# Mutating a nanobody against a TetR family regulator

The target was a TetR family transcriptional regulator from Butyrivibrio.

Target sequence: MKNIEKNNEEKILDATLRVIESHTISGTRISLIAKEADMLQSNVLYYYKTKEEILVAMQKRILDIFPKLREELRDNTEDTLESALEVFSKNEENLLKNFPEYNHAEMDFWVQSRTDEDTRTRFSQSYDLWRQEIRDVLVKYVPDLPDNLKEILPAQYVSMLEGFTIQYLIDENKIDMTEYFALSRQLILNMVKPYIK

Starting nanobody, numbered sequentially along the chain: ELQLVESGGGLVQAGGSLTVSCAASGFTLGIYAMHWSRQAPGKERELVATIFKRGLILYADTVKGRFTISRDNAKNTLYLQMNSLKPEDTAMYYCARSDLLKPEKEYWGQGTQVTVSG

A model of the two together, with the target as the first chain:
């Protein structure tokens, strides 16, 4: 029972991601999710009583992948600011190249956040975590960084990463991903350089 | 000497199941990210599944719910259990030691053929 239950919940979320990718959230229906999962609608409703419950679980799964992958990448970093910053850009690169469905669905949830307070709150918490992880890296390697740069540079780095993601999802291969992310890191490194030592 | 040796490929009917394995020697498999990739004739190699050091697992969209990646650290072996196989799953399956920060350092096996008829 528990193993069957967990497998079916994962099947429903996997199907939901594929339906969102092809129909967006506004076009998502439980009937489409059930068809994609090869399940009866009644079986889907056994696990999630409403479309909204499925979408909450889906957003949480999407937002959880990014920090988990960053954690895995940190095991391979060198003890330098550049290597630590690379964790964030390589995280985006890996997801865009290999698992872009997460980024597609993320954009749809971003739109939903305009009218759904809970969706917005979960995104706000995710952005806070992302900025804080970058801030922690900057403070570790550049302890004398002024307070205004500690606040703003993480947000700017997030913007460079997310801005590329938005462009890439529209028009793959127009901008060299590796060169863009290398320049993004170099811009951050150049800004903090006067405060090292 | 680093070695990754895949085995367990073969011919399977559509709807069937197959498990391929990858024996590692020369390094401890469990402290690296490991992945399976596949390459069908005339197509580019594509990522199938990754298992990371800390236990995160990611699957390609085309295999989610049907394939399971796992490892046995005592045997230093990586597995891919493939269920509900389709003709589209026909490919050479490769095991690799991943390096997502430095892809040029990835180490690859020679592959095992999986053919799905039917």
């Amino acid at each position: 029972m528990k193993n069957i239950e967990k497998n079916n919940e994962e099947k429903i979320l996997d199907a939901t991601l594929r339906v969102i990718e092809s129909h967006t959230i506004s076009g998502t229906r439980i009937s489409l999710i059930a068809k994609e999962a090869d399940m009866l609608q009644s079986n889907v409703l056994y696990y999630y009583k409403t479309k909204e419950e499925i979408l909450v679980a889906m957003q949480k799964r999407i937002l959880d992948i990014f920090p988990k992958l960053r954690e895995e990448l940190r095991d391979n970093t060198e003890d330098t600011l550049e290597s630590a910053l690379e964790v964030f850009s390589k995280n985006e690169e890996n997801l865009l190249k290999n698992f872009p469905e997460y980024n597609h669905a993320e954009m749809d949830f971003w739109v939903q956040s305009r009218t759904d307070e809970d969706t917005r709150t979960r995104f706000s918490q995710s952005y806070d975590l992302w900025r804080q992880e970058i801030r922690d890296v900057l403070v570790k390697y550049v302890p004398d960084l002024p307070d205004n740069l500690k606040e703003i540079l993480p947000a700017q780095y997030v913007s460079m990463l997310e801005g590329f993601t938005i462009q890439y999802l529209i028009d793959e291969n127009k901008i060299d991903m590796t060169e863009y992310f290398a320049l993004s890191r170099q811009l951050i490194l150049n800004m903090v350089k006067p405060y090292i030592k | 000497e680093l070695q990754l040796v895949e085995s367990g490929g073969g011919l399977v009917q559509a709807g069937g199941s197959l498990t391929v394995s990858c024996a590692a020697s020369g390094f401890t498999l469990g402290i690296y990210a490991m992945h399976w990739s596949r390459q069908a004739p005339g197509k580019e190699r594509e990522l199938v599944a990754t298992i990371f050091k800390r236990g995160l697992i990611l699957y390609a969209d085309t295999v989610k719910g049907r394939f399971t990646i796992s490892r046995d650290n005592a045997k230093n072996t990586l597995y891919l259990q493939m269920n509900s196989l389709k003709p589209e799953d026909t490919a050479m399956y490769y095991c690799a030691r991943s390096d997502l920060l430095k892809p040029e350092k990835e180490y690859w096996g020679q592959g095992t053929q999986v053919t799905v008829s039917g």

All structures and outcomes here are computed predictions, and none has been checked by experiment.

## Leu58→Trp

The starting nanobody was the first template, and its CDR2 residue Leu58 rested against the target's Ile65 and Phe99. The calculation strongly disfavored tryptophan here. No reliable binding pose emerged, possibly because the double ring was too large for the space.

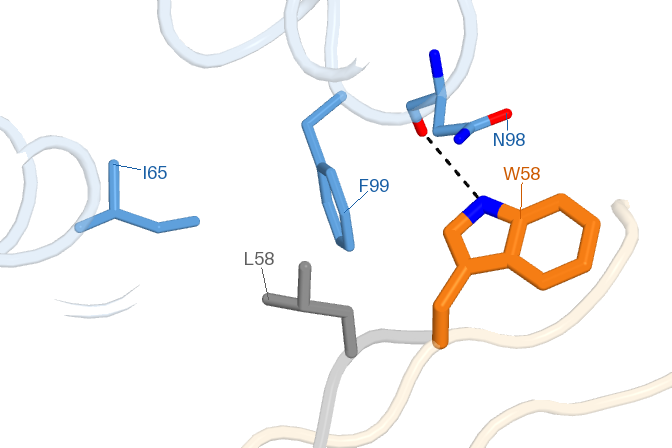
Leu58→Trp, with the old side chain in gray, the new one in orange, and target residues Ile65, Asn98 and Phe99 in blue. Each close-up shows one of several predicted models, with close polar atoms joined by dashes; the description keeps to bonds found in a majority of the models.

## Leu58→Lys

The same leucine, beside the target's Ile65 and Phe99, next became lysine. This variant was also strongly disfavored. It could not be placed with confidence, though burying a charge against hydrophobic residues would be expected to carry a cost.

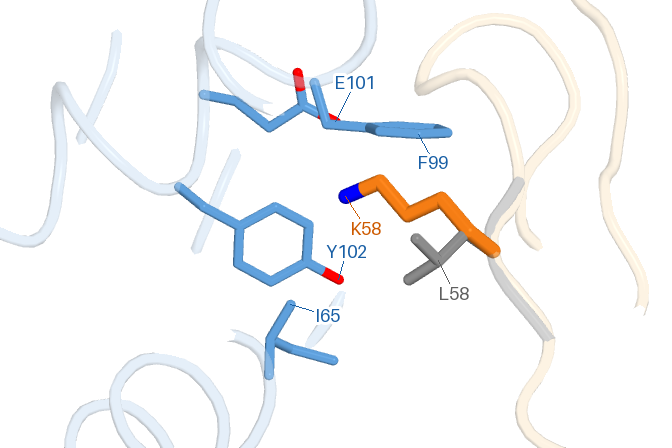
Leu58→Lys, overlaid on the template's pose, with target residues Ile65, Phe99, Glu101 and Tyr102.

## Lys102→Arg

In CDR3, Lys102 formed a salt bridge with the target's Glu78. The calculation was essentially indifferent to arginine, so the template stayed. Arg102 paired with the target's Glu86 instead, apparently an even trade.

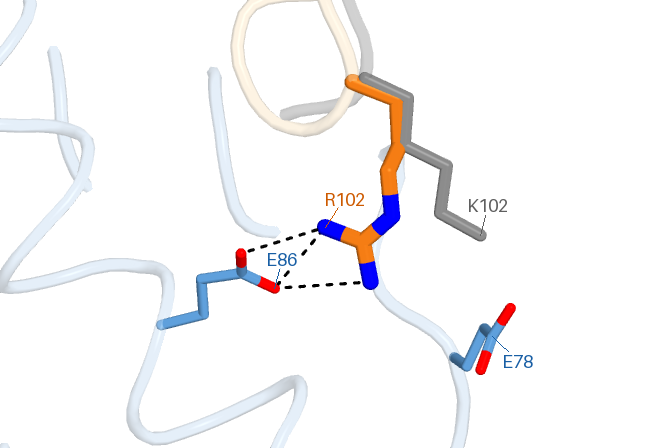
Lys102→Arg with target residues Glu78 and Glu86.

## Leu101→Met

The binder's Leu101 lay against the target's Leu73, Asn76, Thr77 and Lys90. Methionine was favored, and this variant became the template. Met101 kept Leu73 and Lys90 while exchanging the other two for Glu86 and Val87. Its longer, flexible chain probably fitted further between the target's helices.

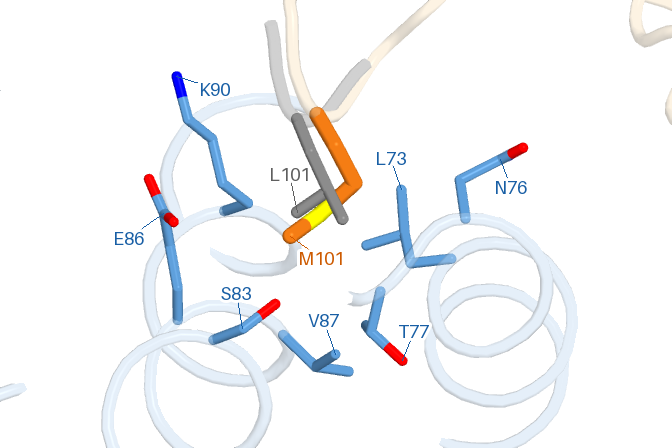
Leu101→Met with target residues including Leu73, Glu86, Val87 and Lys90.

## Met101→Gln

Glutamine replaced the methionine that touched the target's Leu73, Glu86, Val87 and Lys90. The calculation disfavored the swap. Gln101 only grazed the surface, and the binder's Leu100 lost contact with the target's Asn94. Glutamine is about as long as methionine but polar, suggesting that reach alone was insufficient.

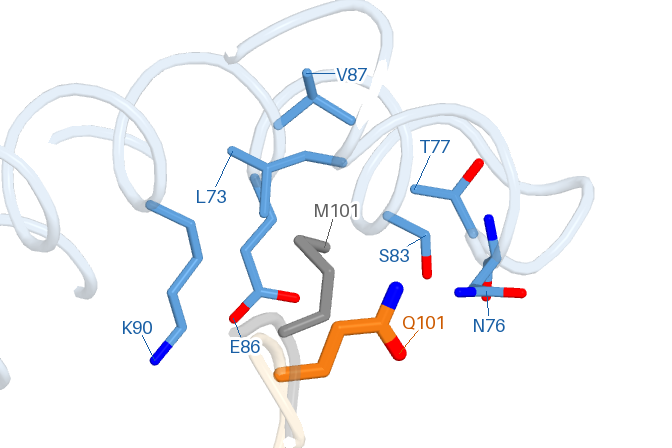
Met101→Gln with target residues including Leu73, Asn76, Thr77 and Lys90.

## Leu56→Asp

Leu56 in CDR2 contacted the target's Lys68, Leu69 and Glu72. Aspartate was neither favored nor disfavored, and leucine stayed. Asp56 made a salt bridge with Lys68, while the binder's Lys53 and Arg54 gained bridges to the target's Asp75 and Glu72, respectively. These may have offset the lost packing.

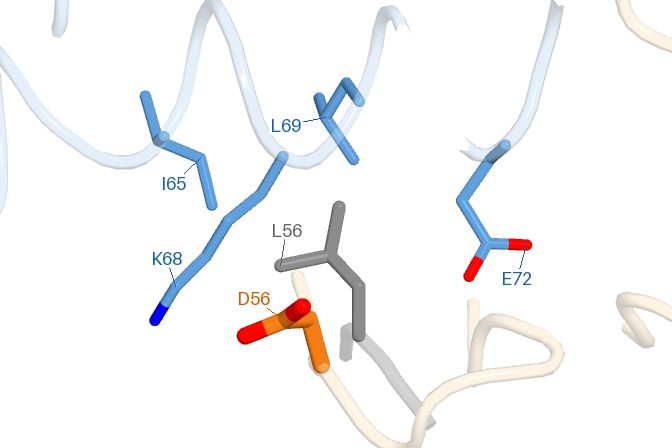
Leu56→Asp with target residues Ile65, Lys68, Leu69 and Glu72.

## Lys53→Tyr + Arg54→Asn + Met101→Leu + Lys102→Arg

The binder's Lys53 and Arg54 made backbone hydrogen bonds with the target's Glu72, and Arg54 bridged to Glu71 and Asp75. Met101 sat by the target's Leu73 and Val87, and Lys102 paired with Glu78.

The combination was strongly disfavored and gave no dependable pose. Besides giving up methionine, it removed two positive charges facing an acidic stretch, a plausible further penalty.

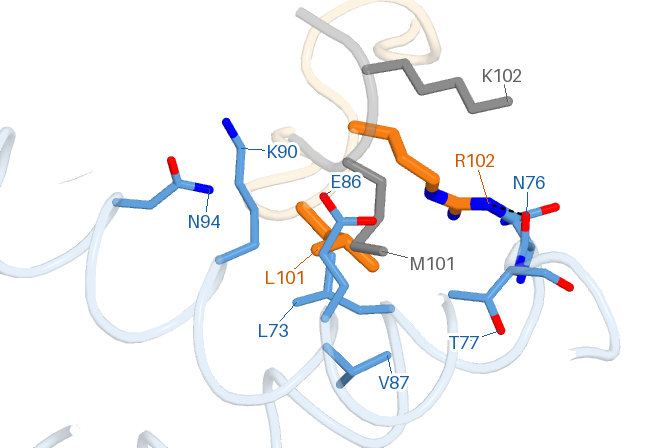
Met101→Leu + Lys102→Arg with target residues including Leu73, Glu86, Val87 and Lys90.

## Phe52→Tyr + Lys102→Arg

The binder's Phe52 leaned on the target's Leu69 and Glu72, while Lys102 bridged to Glu78. The calculation favored this pair of mutations, and both entered the template.

Tyr52 kept the same partners, and Arg102 bridged to Glu86 despite the target's nearby Lys90. The binder's Lys53 and Arg54 gained salt bridges and Leu58 reached the target's Leu69, although the binder's Leu56 and Leu100 lost some packing. Arginine alone had made little difference earlier, hinting at tyrosine or a joint effect.

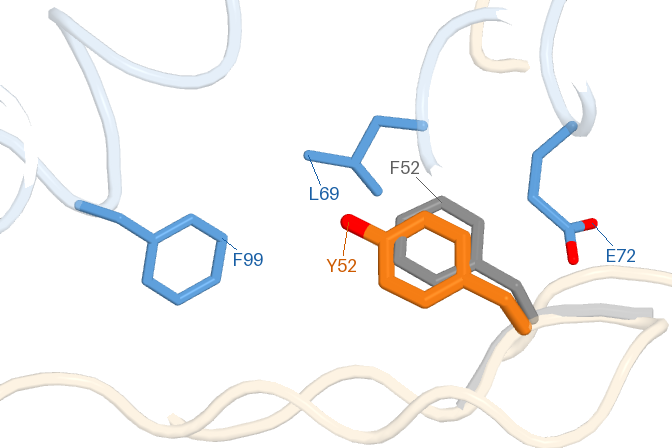
Phe52→Tyr with target residues Leu69, Glu72 and Phe99.

## Met101→Asp

In this template, Met101 nestled among the target's Leu73, Asn76, Thr77, Glu86, Val87 and Lys90. Aspartate was heavily disfavored. Only a backbone hydrogen bond to Lys90 replaced that packing, so a short, charged side chain seemed poorly suited to this partly hydrophobic site.

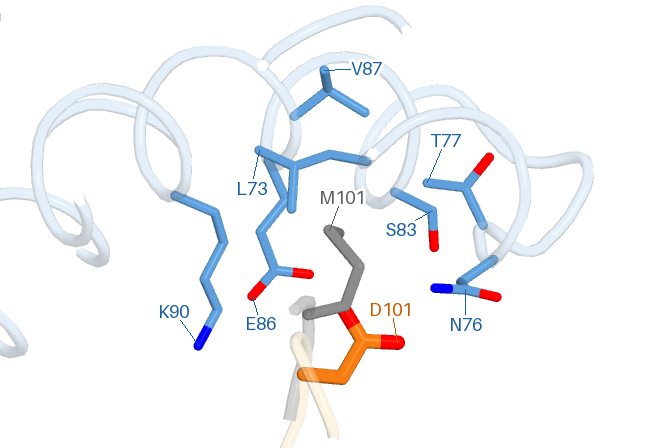
Met101→Asp with target residues including Leu73, Glu86, Val87 and Lys90.

## Tyr52→Phe + Ser98→Thr + Met101→Leu + Arg102→Lys

The binder's Tyr52 touched the target's Leu69 and Glu72, Met101 lay between the helices, and Arg102 paired with Glu86. Ser98 had no stable target contact.

The calculation strongly disfavored this variant, which amounted to the starting sequence plus Thr98. Phe52 kept its partners, but Leu101 missed Glu86 and Val87, and Lys102 hardly reached Glu86. Undoing the earlier gains probably explained much of the drop.

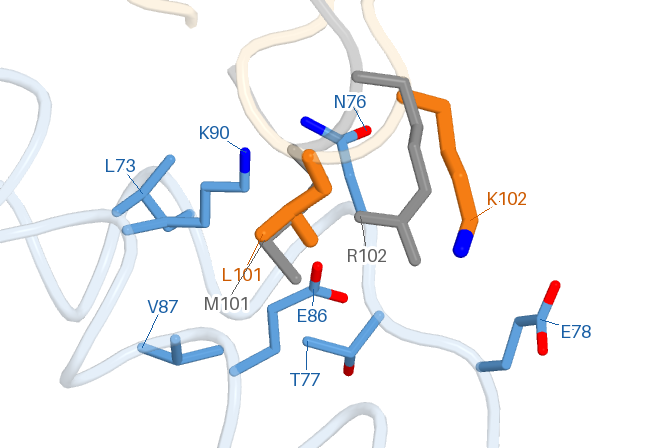
Met101→Leu + Arg102→Lys with target residues including Leu73, Glu78, Glu86 and Val87.

## Tyr52→Phe + Arg54→Lys + Leu100→Phe + Met101→Leu

The binder's Arg54 bridged to the target's Glu71, Glu72 and Asp75. Tyr52 and Leu100 also touched Glu72, Leu100 made a backbone hydrogen bond with Asn94, and Met101 reached Glu86 and Val87.

Together, the mutations were strongly disfavored. Lys54 bridged only to Asp75, Phe100 contacted Leu73 and Asn94 without the hydrogen bond, and Leu101 lost Glu86 and Val87. Phe52 kept its contacts. Several losses may have added up.

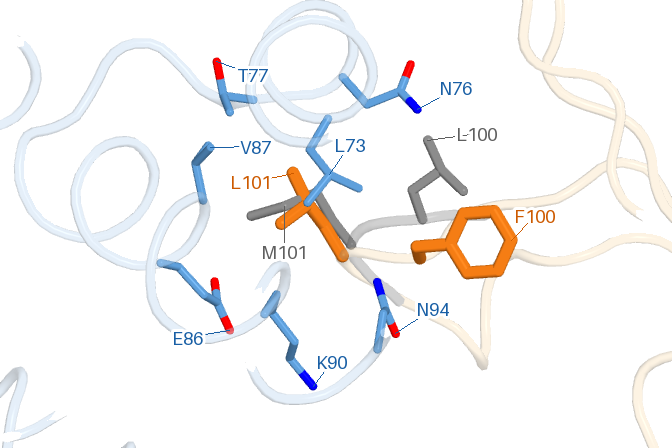
Met101→Leu + Leu100→Phe with target residues including Leu73, Val87, Lys90 and Asn94.

## Thr50→Val + Ser98→Ala + Lys105→Asn + Glu106→Asp

Thr50 in CDR2 just brushed the target's Phe99, and the three CDR3 residues made no lasting target contact. This set was favored by the calculation and became the template.

Val50 settled against Phe99, while the other three still had no steady partner. Replacing threonine's hydroxyl with a methyl plausibly suited the aromatic ring, although indirect effects from CDR3 could not be excluded.

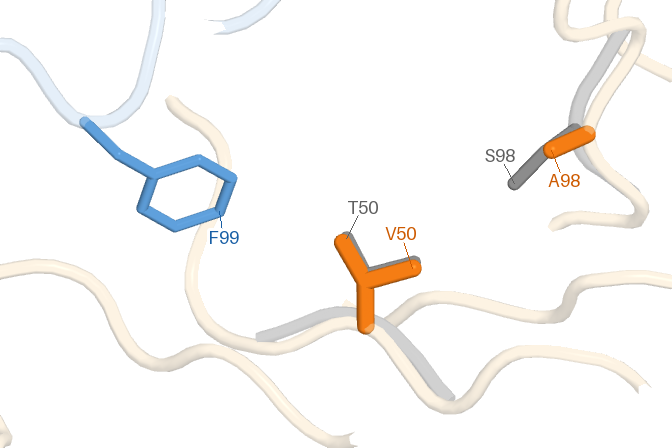
Thr50→Val + Ser98→Ala with target residue Phe99.

## Thr28→Ala + Val50→Thr

Thr28 in CDR1 had no regular target partner, while Val50 touched the target's Phe99. The calculation disfavored the pair. Neither new residue held a contact, and the binder's Arg54 lost its bridge to the target's Glu72. This supported a role for valine without isolating it.

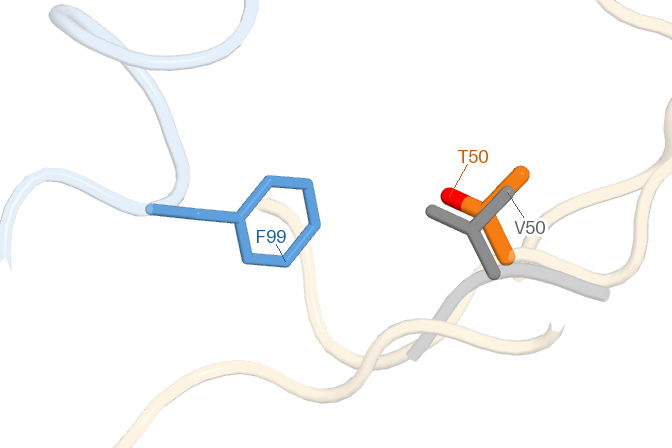
Val50→Thr with target residue Phe99.

## Val50→Thr + Tyr52→Phe + Ala98→Ser + Arg102→Asp

The binder's Val50, Tyr52 and Arg102 engaged the target's Phe99, Leu69 and Glu86, respectively, while Ala98 had no consistent partner. The variant was disfavored.

Thr50 only skimmed Phe99 and Asp102 lost the salt bridge, with contacts at 52 and 98 unchanged. Looser packing and a negative charge near Glu86 may both have contributed.

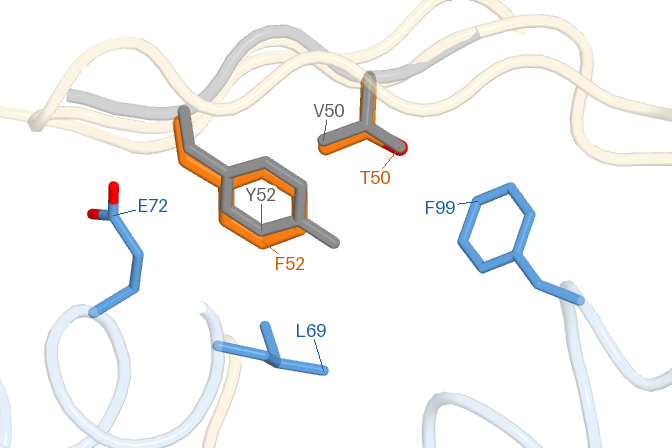
Tyr52→Phe + Val50→Thr with target residues Leu69, Glu72 and Phe99.

## Leu58→Phe + Tyr59→Phe + Leu100→Ile + Arg102→Leu

The binder's Leu58 contacted the target's Leu69, Phe99 and Tyr102, and Tyr59 lightly touched Phe99 and Glu101. In CDR3, Leu100 met the target's Glu72, Leu73 and Asn94, and Arg102 paired with Glu86.

The calculation strongly disfavored these mutations. Phe58 traded Leu69 for the target's Ile65 and Leu95, Phe59 stayed peripheral, and Ile100 lost the Asn94 hydrogen bond. Leu102 made no steady contact, and the binder's Lys53 and Arg54 each lost a salt bridge. Weaker charge pairing and extra bulk at 58 were both possible causes.

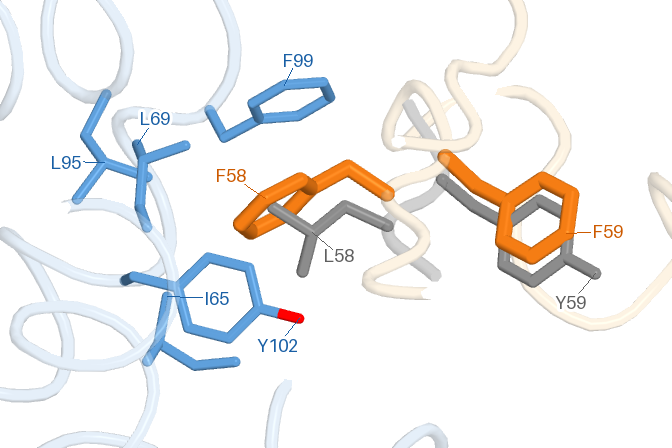
Leu58→Phe + Tyr59→Phe with target residues Ile65, Leu69, Leu95, Phe99 and Tyr102.

## The resulting design

The best design carried Thr50→Val + Phe52→Tyr + Ser98→Ala + Leu101→Met + Lys102→Arg + Lys105→Asn + Glu106→Asp. It was strongly favored over the starting nanobody, and its interface was predicted with confidence.

Final sequence: ELQLVESGGGLVQAGGSLTVSCAASGFTLGIYAMHWSRQAPGKERELVAVIYKRGLILYADTVKGRFTISRDNAKNTLYLQMNSLKPEDTAMYYCARADLMRPENDYWGQGTQVTVSG

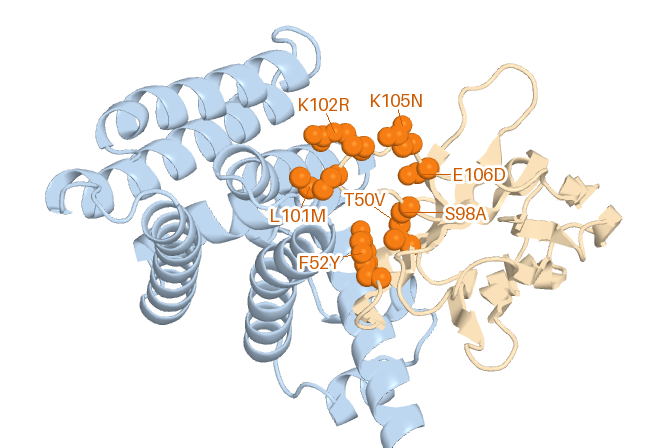
The final complex, with the target in pale blue, the binder in pale orange and mutated side chains as orange spheres.

## What this target wants from a binder

The predictions favored a long, flexible, hydrophobic side chain at binder position 101, reaching the target's Leu73 and Val87. Methionine outperformed leucine, glutamine and aspartate. Around the target's Phe99, they favored modest aliphatic residues: leucine at 58 and, less certainly, valine at 50. The binder's Tyr52 and Leu100 packed along the helix bearing Glu72, though neither was varied alone.

Favored designs also met the target's acids with positive charge: Lys53 and Arg54 facing the Glu71, Glu72 and Asp75 patch, and Arg102 facing Glu86. Position 56 tolerated either leucine or aspartate.

The predictions argued against tryptophan or lysine at 58 and polar residues at 101. On the weaker evidence of combined mutations, they also discouraged removing the positive charges at 53, 54 and 102.